The target is the aspartyl protease inhibitor from Toxocara canis.

Target sequence: MHLKKHEGFLKPGLQDGNKLYLGDILIRNLTKNDELLKKAYDEQVSEYNEKLKGVNELVRKGEKAVNVPQPPLIPKYCRDYDTTEFLFDGCVVLNSKVYVNGTEKRHLSPEEVDQMRKFINDTIDFLDYQNRIYQKGSGLEAALAIAAVQQPERPKISC

Starting binder sequence: MSFLSPDEAKELYREAIKEFIEIAKKKDKSEEDQERLADLQLQINRLFTQLMFANLTQKEYDEVAKEFREAAEMYRKFYEEIKQ

Folding the sequences together gives this model.
């Protein structure tokens, strides 16, 4: 409903033109620096999508997938807010609210909010760590560092 | 729609895990095998990352996460073997 411009792996919160929303609440206008970060993110999403098309073609031919791309990180101006939609089995969680078929059904409990915030933070750390490893290249040592990555614990959200 | 569908991502992940295990179990790994094993570990992580945010049930997520941890353990053991 609110995430029109981004179809990425992590969906940033509402970004309508030069404005940042938390649910229906306008948080602020994007600064010039935020707009640069948004443009860079949109370009990274476009590049990611092009690389996926290449992988998808290999899969359709029955060939081995190579060069599977890493999803881009969400912009920094989104990371301090619970603005990302998370898809669970049967519902969407956004802004501490549970939606079923686009209709708000309930608020998250304080415990569920804490679990969501922890998951979001752990996911950002996970992606940041991975991107640092990938920037150093590939090889036996990079794969070892990736093998050491702690997976985020997914929150237990009841739809 | 340019992203992999959840089904496509799961299939790629499954295939990568399968190939990883096949190579990891070889007694005598060529340098090409060793490089491929490292590349597969990186691919498995990239696909796992994409699957983390797919609309997976908790059961599906737990299975994918378990497979990642098992592959990671096999890689660490492989790395220790070649380090000698």
């Amino acid at each position: 409903m609110h995430l029109k411009k981004h179809e990425g792996f992590l969906k940033p919160g509402l970004q309508d033109g030069n404005k940042l929303y938390l649910g229906d609440i306008l948080i602020r206008n994007l600064t010039k620096n935020d707009e640069l970060l948004k443009k860079a993110y949109d370009e990274q999403v476009s590049e990611y999508n092009e690389k996926l098309k290449g992988v998808n073609e290999l899969v359709r031919k029955g060939e081995k997938a190579v060069n599977v791309p890493q999803p881009p990180l969400i912009p920094k101006y989104c990371r301090d807010y619970d603005t990302t939609e998370f898809l669970f089995d049967g519902c969407v969680v956004l802004n501490s609210k549970v939606y079923v078929n686009g209709t708000e059904k309930r608020h998250l409990s304080p415990e569920e909010v804490d679990q969501m915030r922890k998951f979001i933070n752990d996911t950002i750390d996970f992606l940041d760590y991975q991107n640092r490893i990938y920037q150093k290249g590939s090889g036996l040592e990079a794969a070892l560092a990736i093998a050491a990555v702690q997976q985020p614990e997914r929150p237990k959200i009841s739809c | 729609m340019s992203f992999l569908s959840p089904d496509e991502a799961k299939e790629l992940y499954r295939e990568a895990i399968k190939e990883f295990i096949e190579i990891a179990k070889k007694k005598d790994k060529s340098e090409e095998d060793q490089e491929r094993l490292a590349d597969l570990q990186l691919q498995i992580n990239r696909l796992f990352t994409q699957l983390m945010f797919a609309n997976l049930t908790q059961k599906e997520y737990d299975e994918v996460a378990k497979e990642f941890r098992e592959a990671a353990e096999m890689y660490r053991k492989f790395y220790e073997e070649i380090k000698q």

All structures and effects described here come from a structure prediction model rather than measurement, and real binding may differ.

## Step 1

The starting binder, the first reference, receives Phe68Tyr and Tyr75Trp in its third helix. Phe68 packs on target Gln151, while Tyr75 hydrogen-bonds to the backbone of target Leu140 and lies against Ala143, Leu144 and Ala147. This variant is predicted to bind more weakly than the reference and is set aside. Tyr68 adds target Phe126, but Trp75 loses the hydrogen bond and Ala147. The larger indole may fit this helical surface poorly, although the two substitutions cannot be separated.

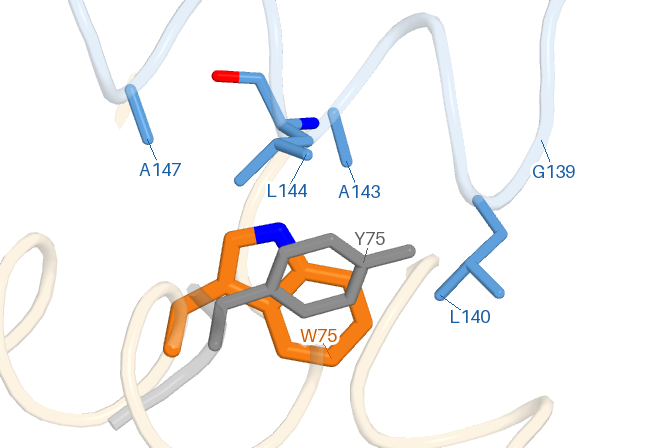
Tyr75Trp beside target Leu140, Ala143, Leu144 and Ala147, with the old side chain gray, the new one orange and target residues blue. These views use one predicted model apiece and draw its polar contacts as dashes; the discussion ignores those that don't recur across predictions.

## Step 2

Ala38Asn alters a second-helix residue touching target Leu140, and Leu56Glu alters a loop residue whose backbone hydrogen-bonds to target Arg154. Where these substitutions are made, predicted affinity falls sharply. The model cannot place the binder reliably, so there are no new contacts to interpret. Both changes make a nonpolar site polar, which may be costly.

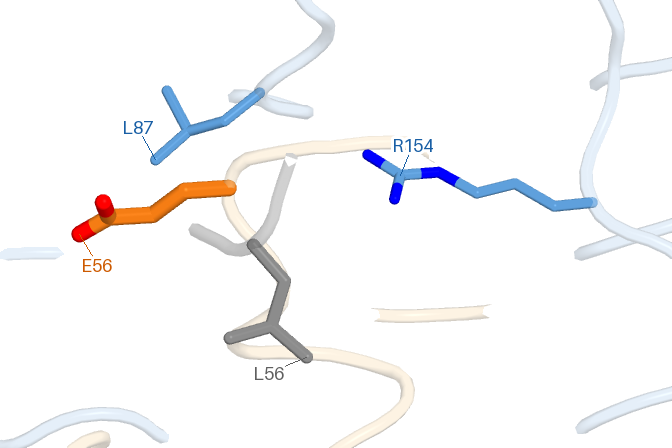
Leu56Glu with target Leu87 and Arg154.

## Step 3

Glu19Arg, Leu56Phe and Ala72Pro are combined. First-helix Glu19 forms a salt bridge with target Lys64, Leu56 bonds to target Arg154, and third-helix Ala72 rests on target Ala147. The modelled interface is plausibly far less stable, and no dependable binding arrangement emerges. Charge reversal beside a lysine and a proline within a helix are both possible causes.

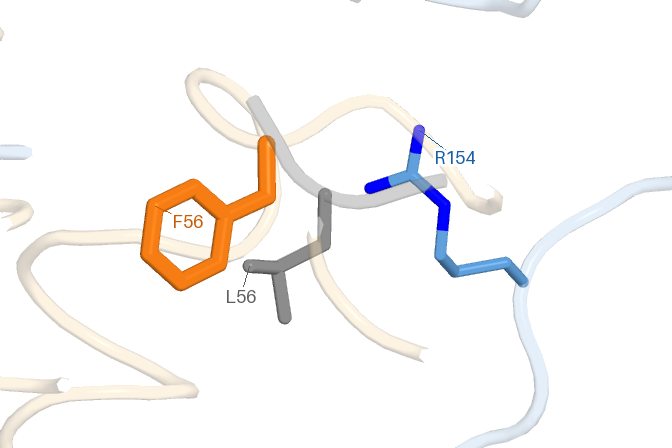
Leu56Phe with target Arg154.

## Step 4

The second helix receives Ala38Lys, Leu51Met and Met52Leu. Ala38 touches target Leu140, Leu51 grazes target Phe9, and Met52 packs among target Phe119, Thr123, Phe126 and Pro152. Modelling suggests that the binder loses affinity. Neither Lys38 nor Met51 holds a persistent contact, Leu52 keeps only Thr123 and Pro152, and binder Leu42 loses its backbone bond to target Tyr134. Lysine may be a poor neighbour for Leu140, but no substitution is isolated.

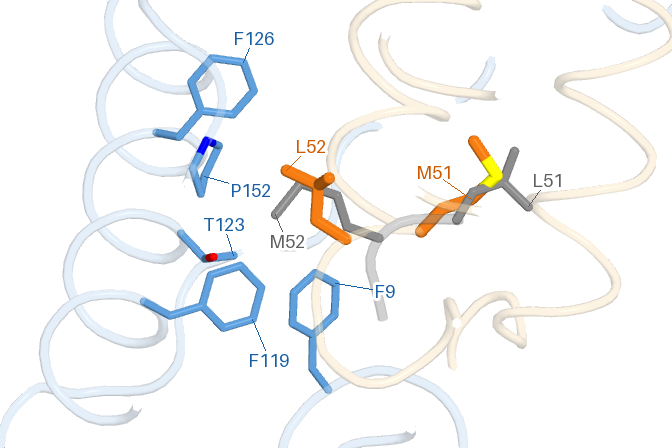
Met52Leu and Leu51Met with target Phe9, Phe119, Thr123, Phe126 and Pro152.

## Step 5

Arg36Gln and Phe48His both fall in the second helix. Arg36 sits near the like-charged target Lys64, and Phe48 packs on target Phe126 and Gln151. This binder is predicted to bind far more weakly than the reference, and its position on the target is uncertain. Since removing a repulsion should be tolerable, the exchange of a hydrophobic ring for a more polar one is the likelier cause.

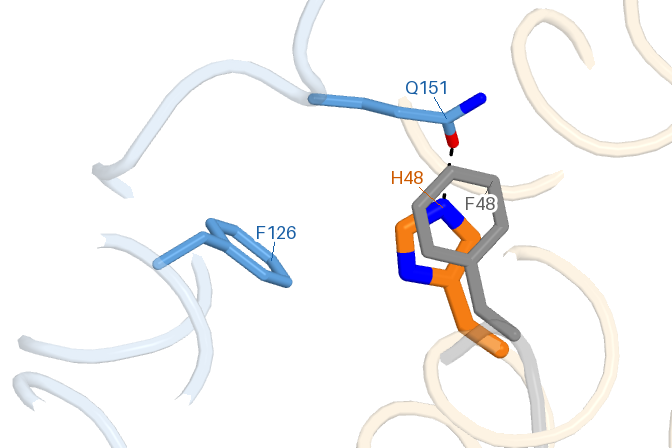
Phe48His with target Phe126 and Gln151.

## Step 6

Tyr61Arg and Phe68Thr replace two third-helix aromatics. Tyr61 hydrogen-bonds to the backbone of target Pro152 and lies against Arg154, while Phe68 touches target Gln151. With this pair, computed affinity drops steeply, and no reliable complex forms in the model. The loss of both rings may remove needed packing, and Arg61 would bring a positive charge close to target Arg154.

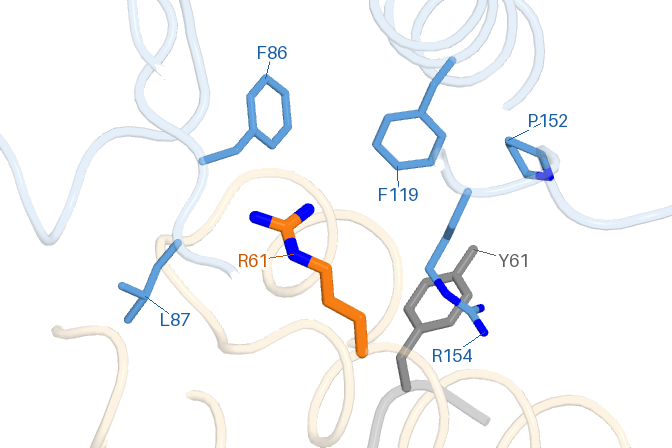
Tyr61Arg with target Phe119, Pro152 and Arg154.

## Step 7

Gln50Tyr is paired with Met52Leu in the second helix. Gln50 touches target Phe9 and hydrogen-bonds to Tyr48, and Met52 occupies the patch around target Phe119. The modelled interface is plausibly more stable, and this variant becomes the reference. The binder shifts, with Tyr50 hydrogen-bonding to target Asn56 and packing on Val59, while Leu52 keeps the methionine's partners. Binder Leu4 and Glu8 reach target Arg60. The gain may reflect this new seating as much as either side chain.

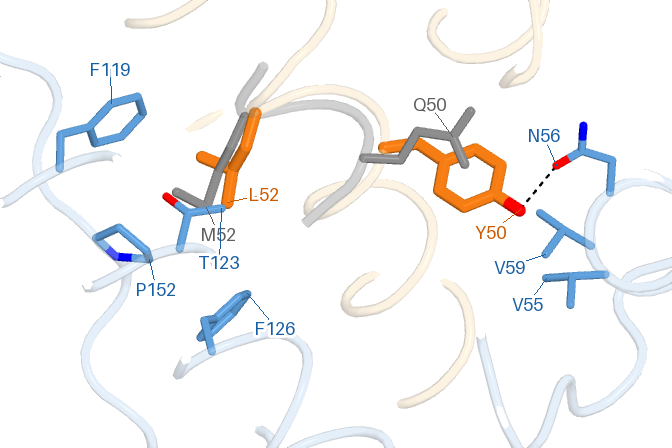
Met52Leu and Gln50Tyr with target Asn56, Val59, Phe119, Thr123, Phe126 and Pro152.

## Step 8

Leu4Trp changes an N-terminal loop residue packed on target Asn56 and Arg60, and Arg69His changes a third-helix residue touching target Gln151. Modelling suggests a large loss of affinity. The binder moves again, and Trp4 meets target Leu52, Val68 and Pro69 while hydrogen-bonding to Asn56. His69 finds no lasting partner. The bulky tryptophan may displace the binder, and histidine may be too short to reach Gln151.

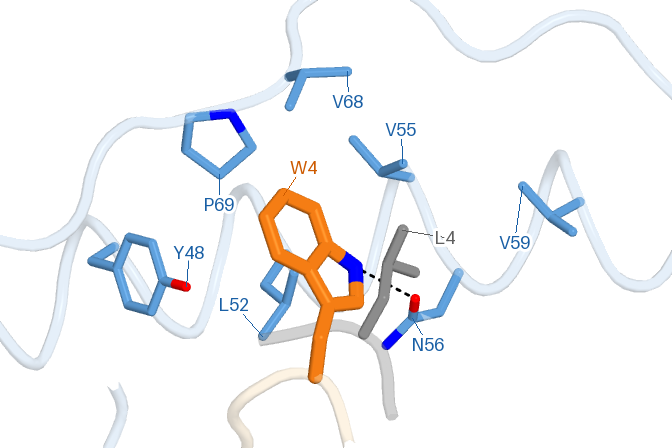
Leu4Trp with target Leu52, Asn56, Val68 and Pro69.

## Step 9

Tyr50Asn and Leu52Ala shrink the side chains that contact target Asn56 and Val59 and the Phe119 patch, respectively. This binder is predicted to bind about as strongly as the reference, which is retained. In a shifted arrangement, Asn50 hydrogen-bonds to target Tyr48 and the Pro69 backbone and packs on Pro71, while Ala52 only brushes target Arg154. The new bonds may offset the lost packing, or position 52 may contribute less than its contacts imply.

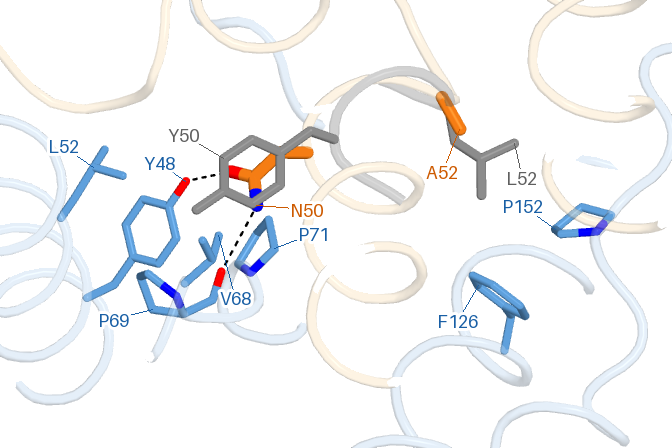
Tyr50Asn and Leu52Ala with target Tyr48, Pro69, Pro71, Phe126 and Pro152.

## Step 10

Tyr50Arg and Phe53Gln replace two second-helix aromatics. Tyr50 contacts target Asn56 and Val59, and Phe53 packs on target Phe9 and Thr123. Where this pair is introduced, predicted affinity climbs, and both are carried into the new reference. Arg50 lies against target Tyr48, and Gln53 against Ile74. The binder's N-terminus moves along a target helix, with Ser2 bonding to target Asn49 and Phe3 touching Val45. Arginine stacks well on aromatic rings, which may help, though its contribution is not isolated.

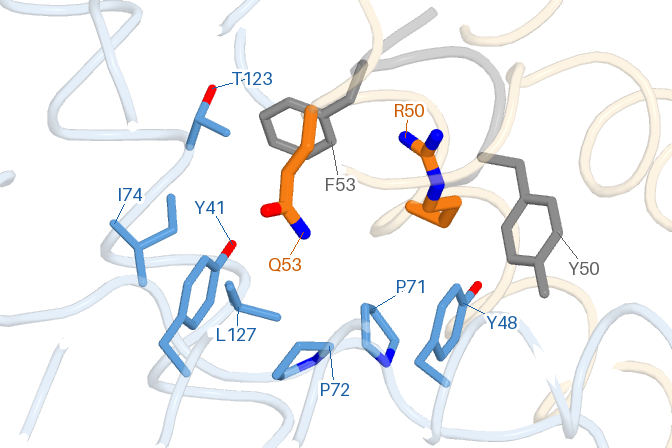
Phe53Gln and Tyr50Arg with target Tyr48, Ile74 and Thr123.

## Step 11

Arg46Pro is combined with Phe68Tyr. Second-helix Arg46 hydrogen-bonds to the backbone of target Val68 and packs on Val68, Pro69, Gln70 and Tyr134, while Phe68 touches target Phe126 and Gln151. The interface is plausibly less stable in the model. Tyr68 keeps the same partners, but Pro46 retains only Val68 and Tyr134 and loses the hydrogen bond. This points to the proline, which has little reach and can distort a helix.

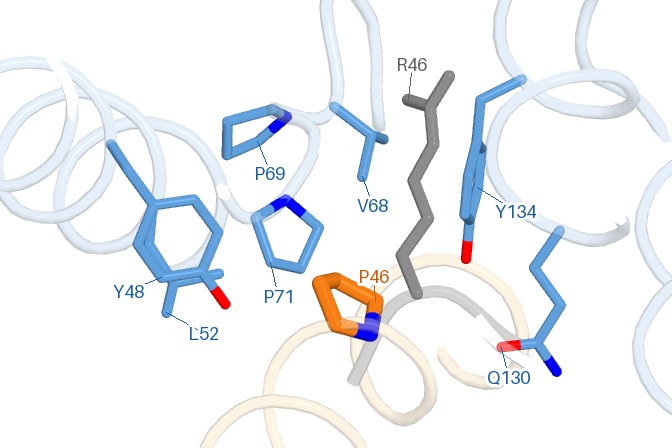
Arg46Pro with target Val68, Pro69 and Tyr134.

## Step 12

Leu42Ile, Ala65Ile and Arg69Glu are made together. Second-helix Leu42 packs on target Tyr134, and in the third helix Ala65 grazes target Gln151 while Arg69 rests against it. Modelling suggests that the binder loses much of its affinity. Ile42 adds target Gly139 and Ile65 packs on Gln151, which Glu69 hardly reaches. Binder Ala38 and Gln41 lose target Leu140 and Ala147. The branched isoleucines may disturb a close fit, but the contacts do not identify one cause.

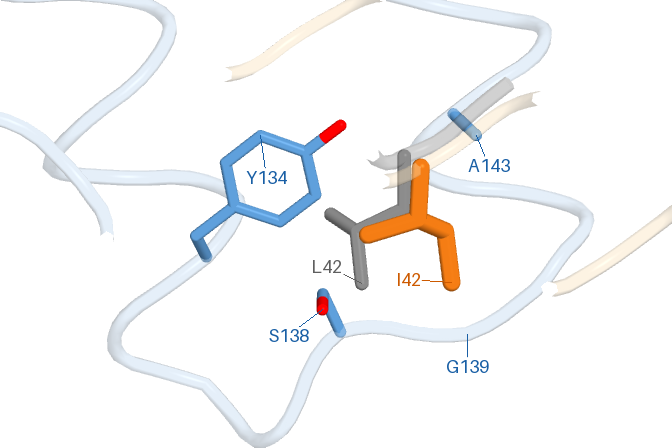
Leu42Ile with target Tyr134, Ser138, Gly139 and Ala143.

## Step 13

Arg46Pro is paired with Gln53Met. Arg46 spans target Val68 to Gln70 and Tyr134, and Gln53 touches target Ile74. This binder is predicted to bind much more weakly than the reference. Met53 packs on target Pro71 and Ile74 and forms a backbone bond with Phe9, whereas Pro46 keeps only Val68 and Gln70. Binder Tyr75 also loses its bond to target Leu140. As the methionine gains contacts, the proline is again the more probable liability.

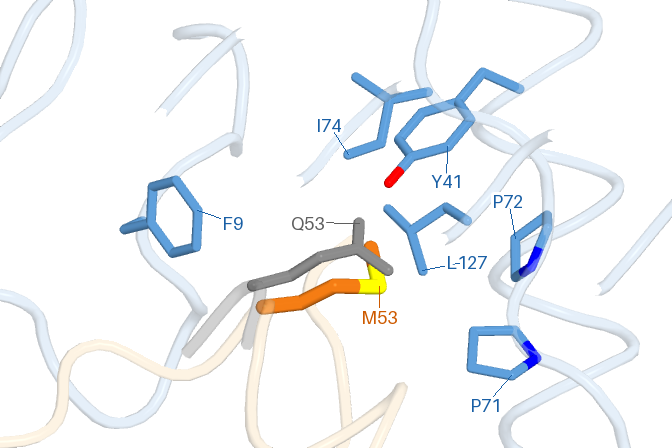
Gln53Met with target Phe9, Pro71 and Ile74.

## Step 14

Ser2Ala accompanies Arg46Pro. The backbone of Ser2 hydrogen-bonds to target Asn49, and Arg46 bonds to target Val68 while reaching Tyr134. With these substitutions, expected affinity declines markedly. Ala2 preserves the backbone bond, but Pro46 touches only Val68, and binder Leu12 leaves target Leu52 and Val55. Because position 2 keeps its interaction, the loss most likely arises at position 46.

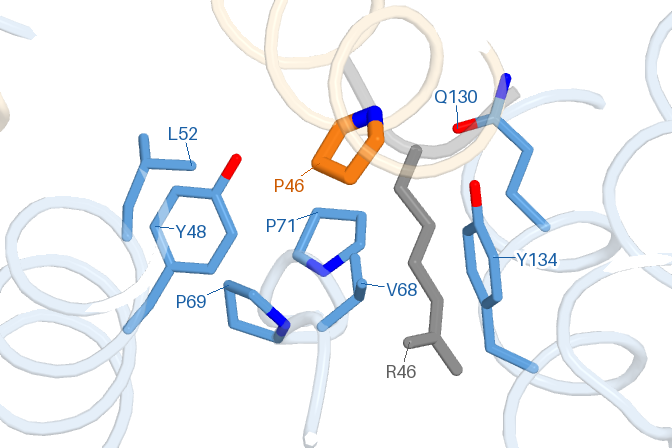
Arg46Pro with target Val68, Pro69, Gln130 and Tyr134.

## Step 15

Asn45Ala, Gln53Met and Gln58Glu are introduced. Asn45 packs on target Ile146, Gln53 on target Ile74, and third-helix Gln58 on target Phe88 and Arg154. The computed interface is plausibly more stable, and all three enter the reference. Glu58 keeps Phe88, hydrogen-bonds to the backbone of target Asp89 and forms a salt bridge with Lys156. Ala45 and Met53 make only light contacts, while the binder backbone gains bonds to target Gln130 and Gln151. Charge pairing and a closer approach permitted by alanine could both contribute.

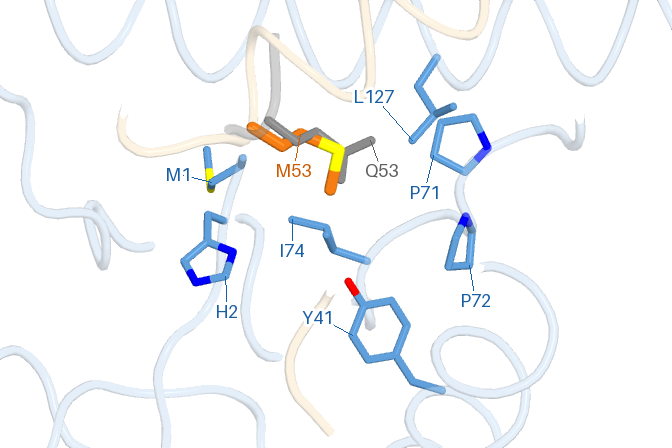
Gln53Met with target Tyr41, Pro71, Pro72 and Ile74.

## Step 16

Arg46Pro is combined with Leu56Val. Arg46 now hydrogen-bonds to target Val68, Gln130 and Tyr134, whereas Leu56 only skims target Leu87 and Arg154. Modelling suggests that affinity decreases. Val56 gains a backbone bond to Arg154, but Pro46 merely packs on Val68, and binder Glu58 and Arg69 lose their bonds to target Asp89 and Gln151. The gain in the loop apparently cannot make up for the arginine's network.

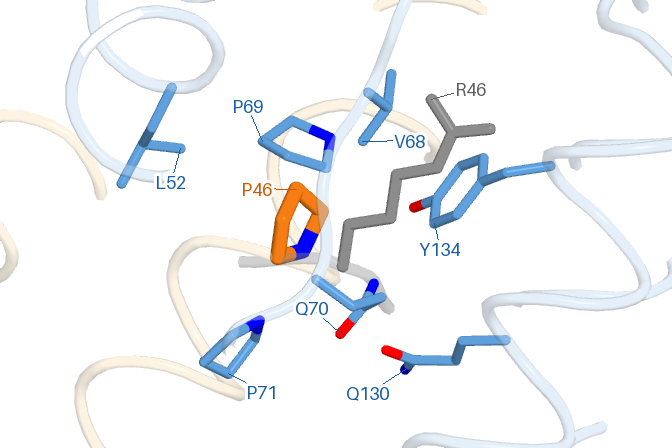
Arg46Pro with target Val68, Gln70, Gln130 and Tyr134.

## Step 17

Arg46Met and Leu56Ser replace the arginine bonded to target Val68, Gln130 and Tyr134 and the leucine lightly touching target Leu87 and Arg154. This binder is predicted to bind far more weakly than the reference. It shifts, and Met46 packs on target Val55, Ala65 and Val68, with only a backbone bond to Tyr134. Ser56 remains peripheral. Methionine suits a helix, so the result suggests that arginine's polar tip matters beyond helix geometry, although Ser56 may share responsibility.

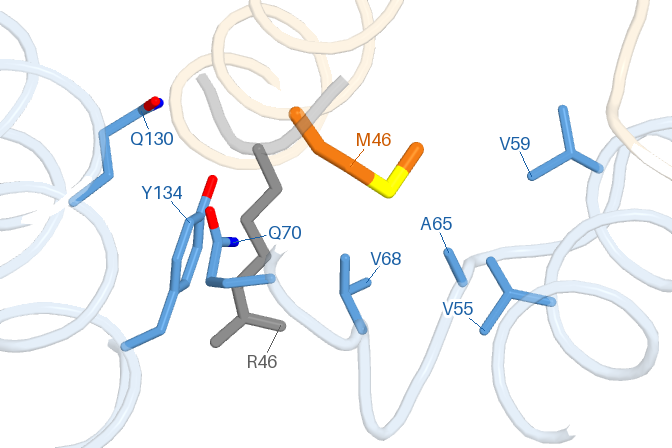
Arg46Met with target Val55, Ala65, Val68 and Tyr134.

## Final design and target preferences

The best design is that of step 15, predicted to bind far more strongly than the start. Relative to the starting binder, it carries Asn45Ala, Gln50Arg, Met52Leu, Phe53Met and Gln58Glu.

Final binder sequence: MSFLSPDEAKELYREAIKEFIEIAKKKDKSEEDQERLADLQLQIARLFTRLLMANLTEKEYDEVAKEFREAAEMYRKFYEEIKQ

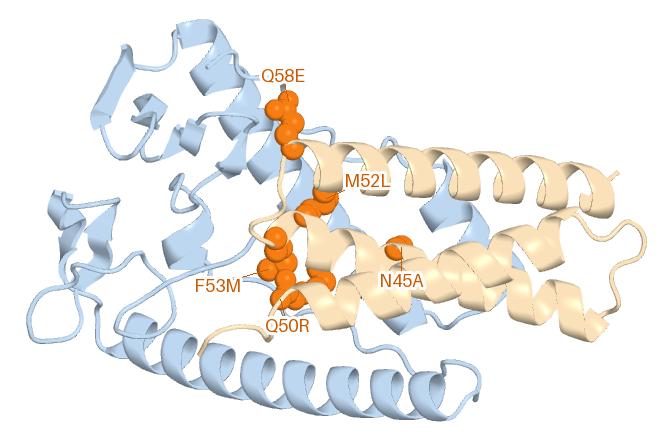
The final complex, with the target pale blue, the binder pale orange and the side chains that differ from the start as orange spheres.

The predictions most consistently favor arginine at binder position 46, linking the target's Val68 loop to Tyr134. They also favor keeping the surrounding packing: binder Leu42 on target Tyr134, Phe48 and Phe68 on target Phe126 and Gln151, and Tyr61 by target Arg154. The target helix from Leu140 to Ala147 appears to suit small Ala38 and Ala72 together with Tyr75, and target Gln151 suits the long Arg69.

Acidic binder residues complement the target's lysines in the model, with Glu19 facing Lys64, and Glu58 and Asp62 facing Lys156. Positions 50, 52 and 53 seem more permissive. Arginine, leucine and methionine there, with alanine at 45, form the best combination tested.

The predictions disfavor proline within the binding helices, removal of the aromatics at 48, 61 and 68, polar residues at 38, and tryptophan at 4 or 75. Every variant replacing Leu56 also fares worse. Since substitutions are always tested in groups, these preferences remain inferences, best supported at position 46.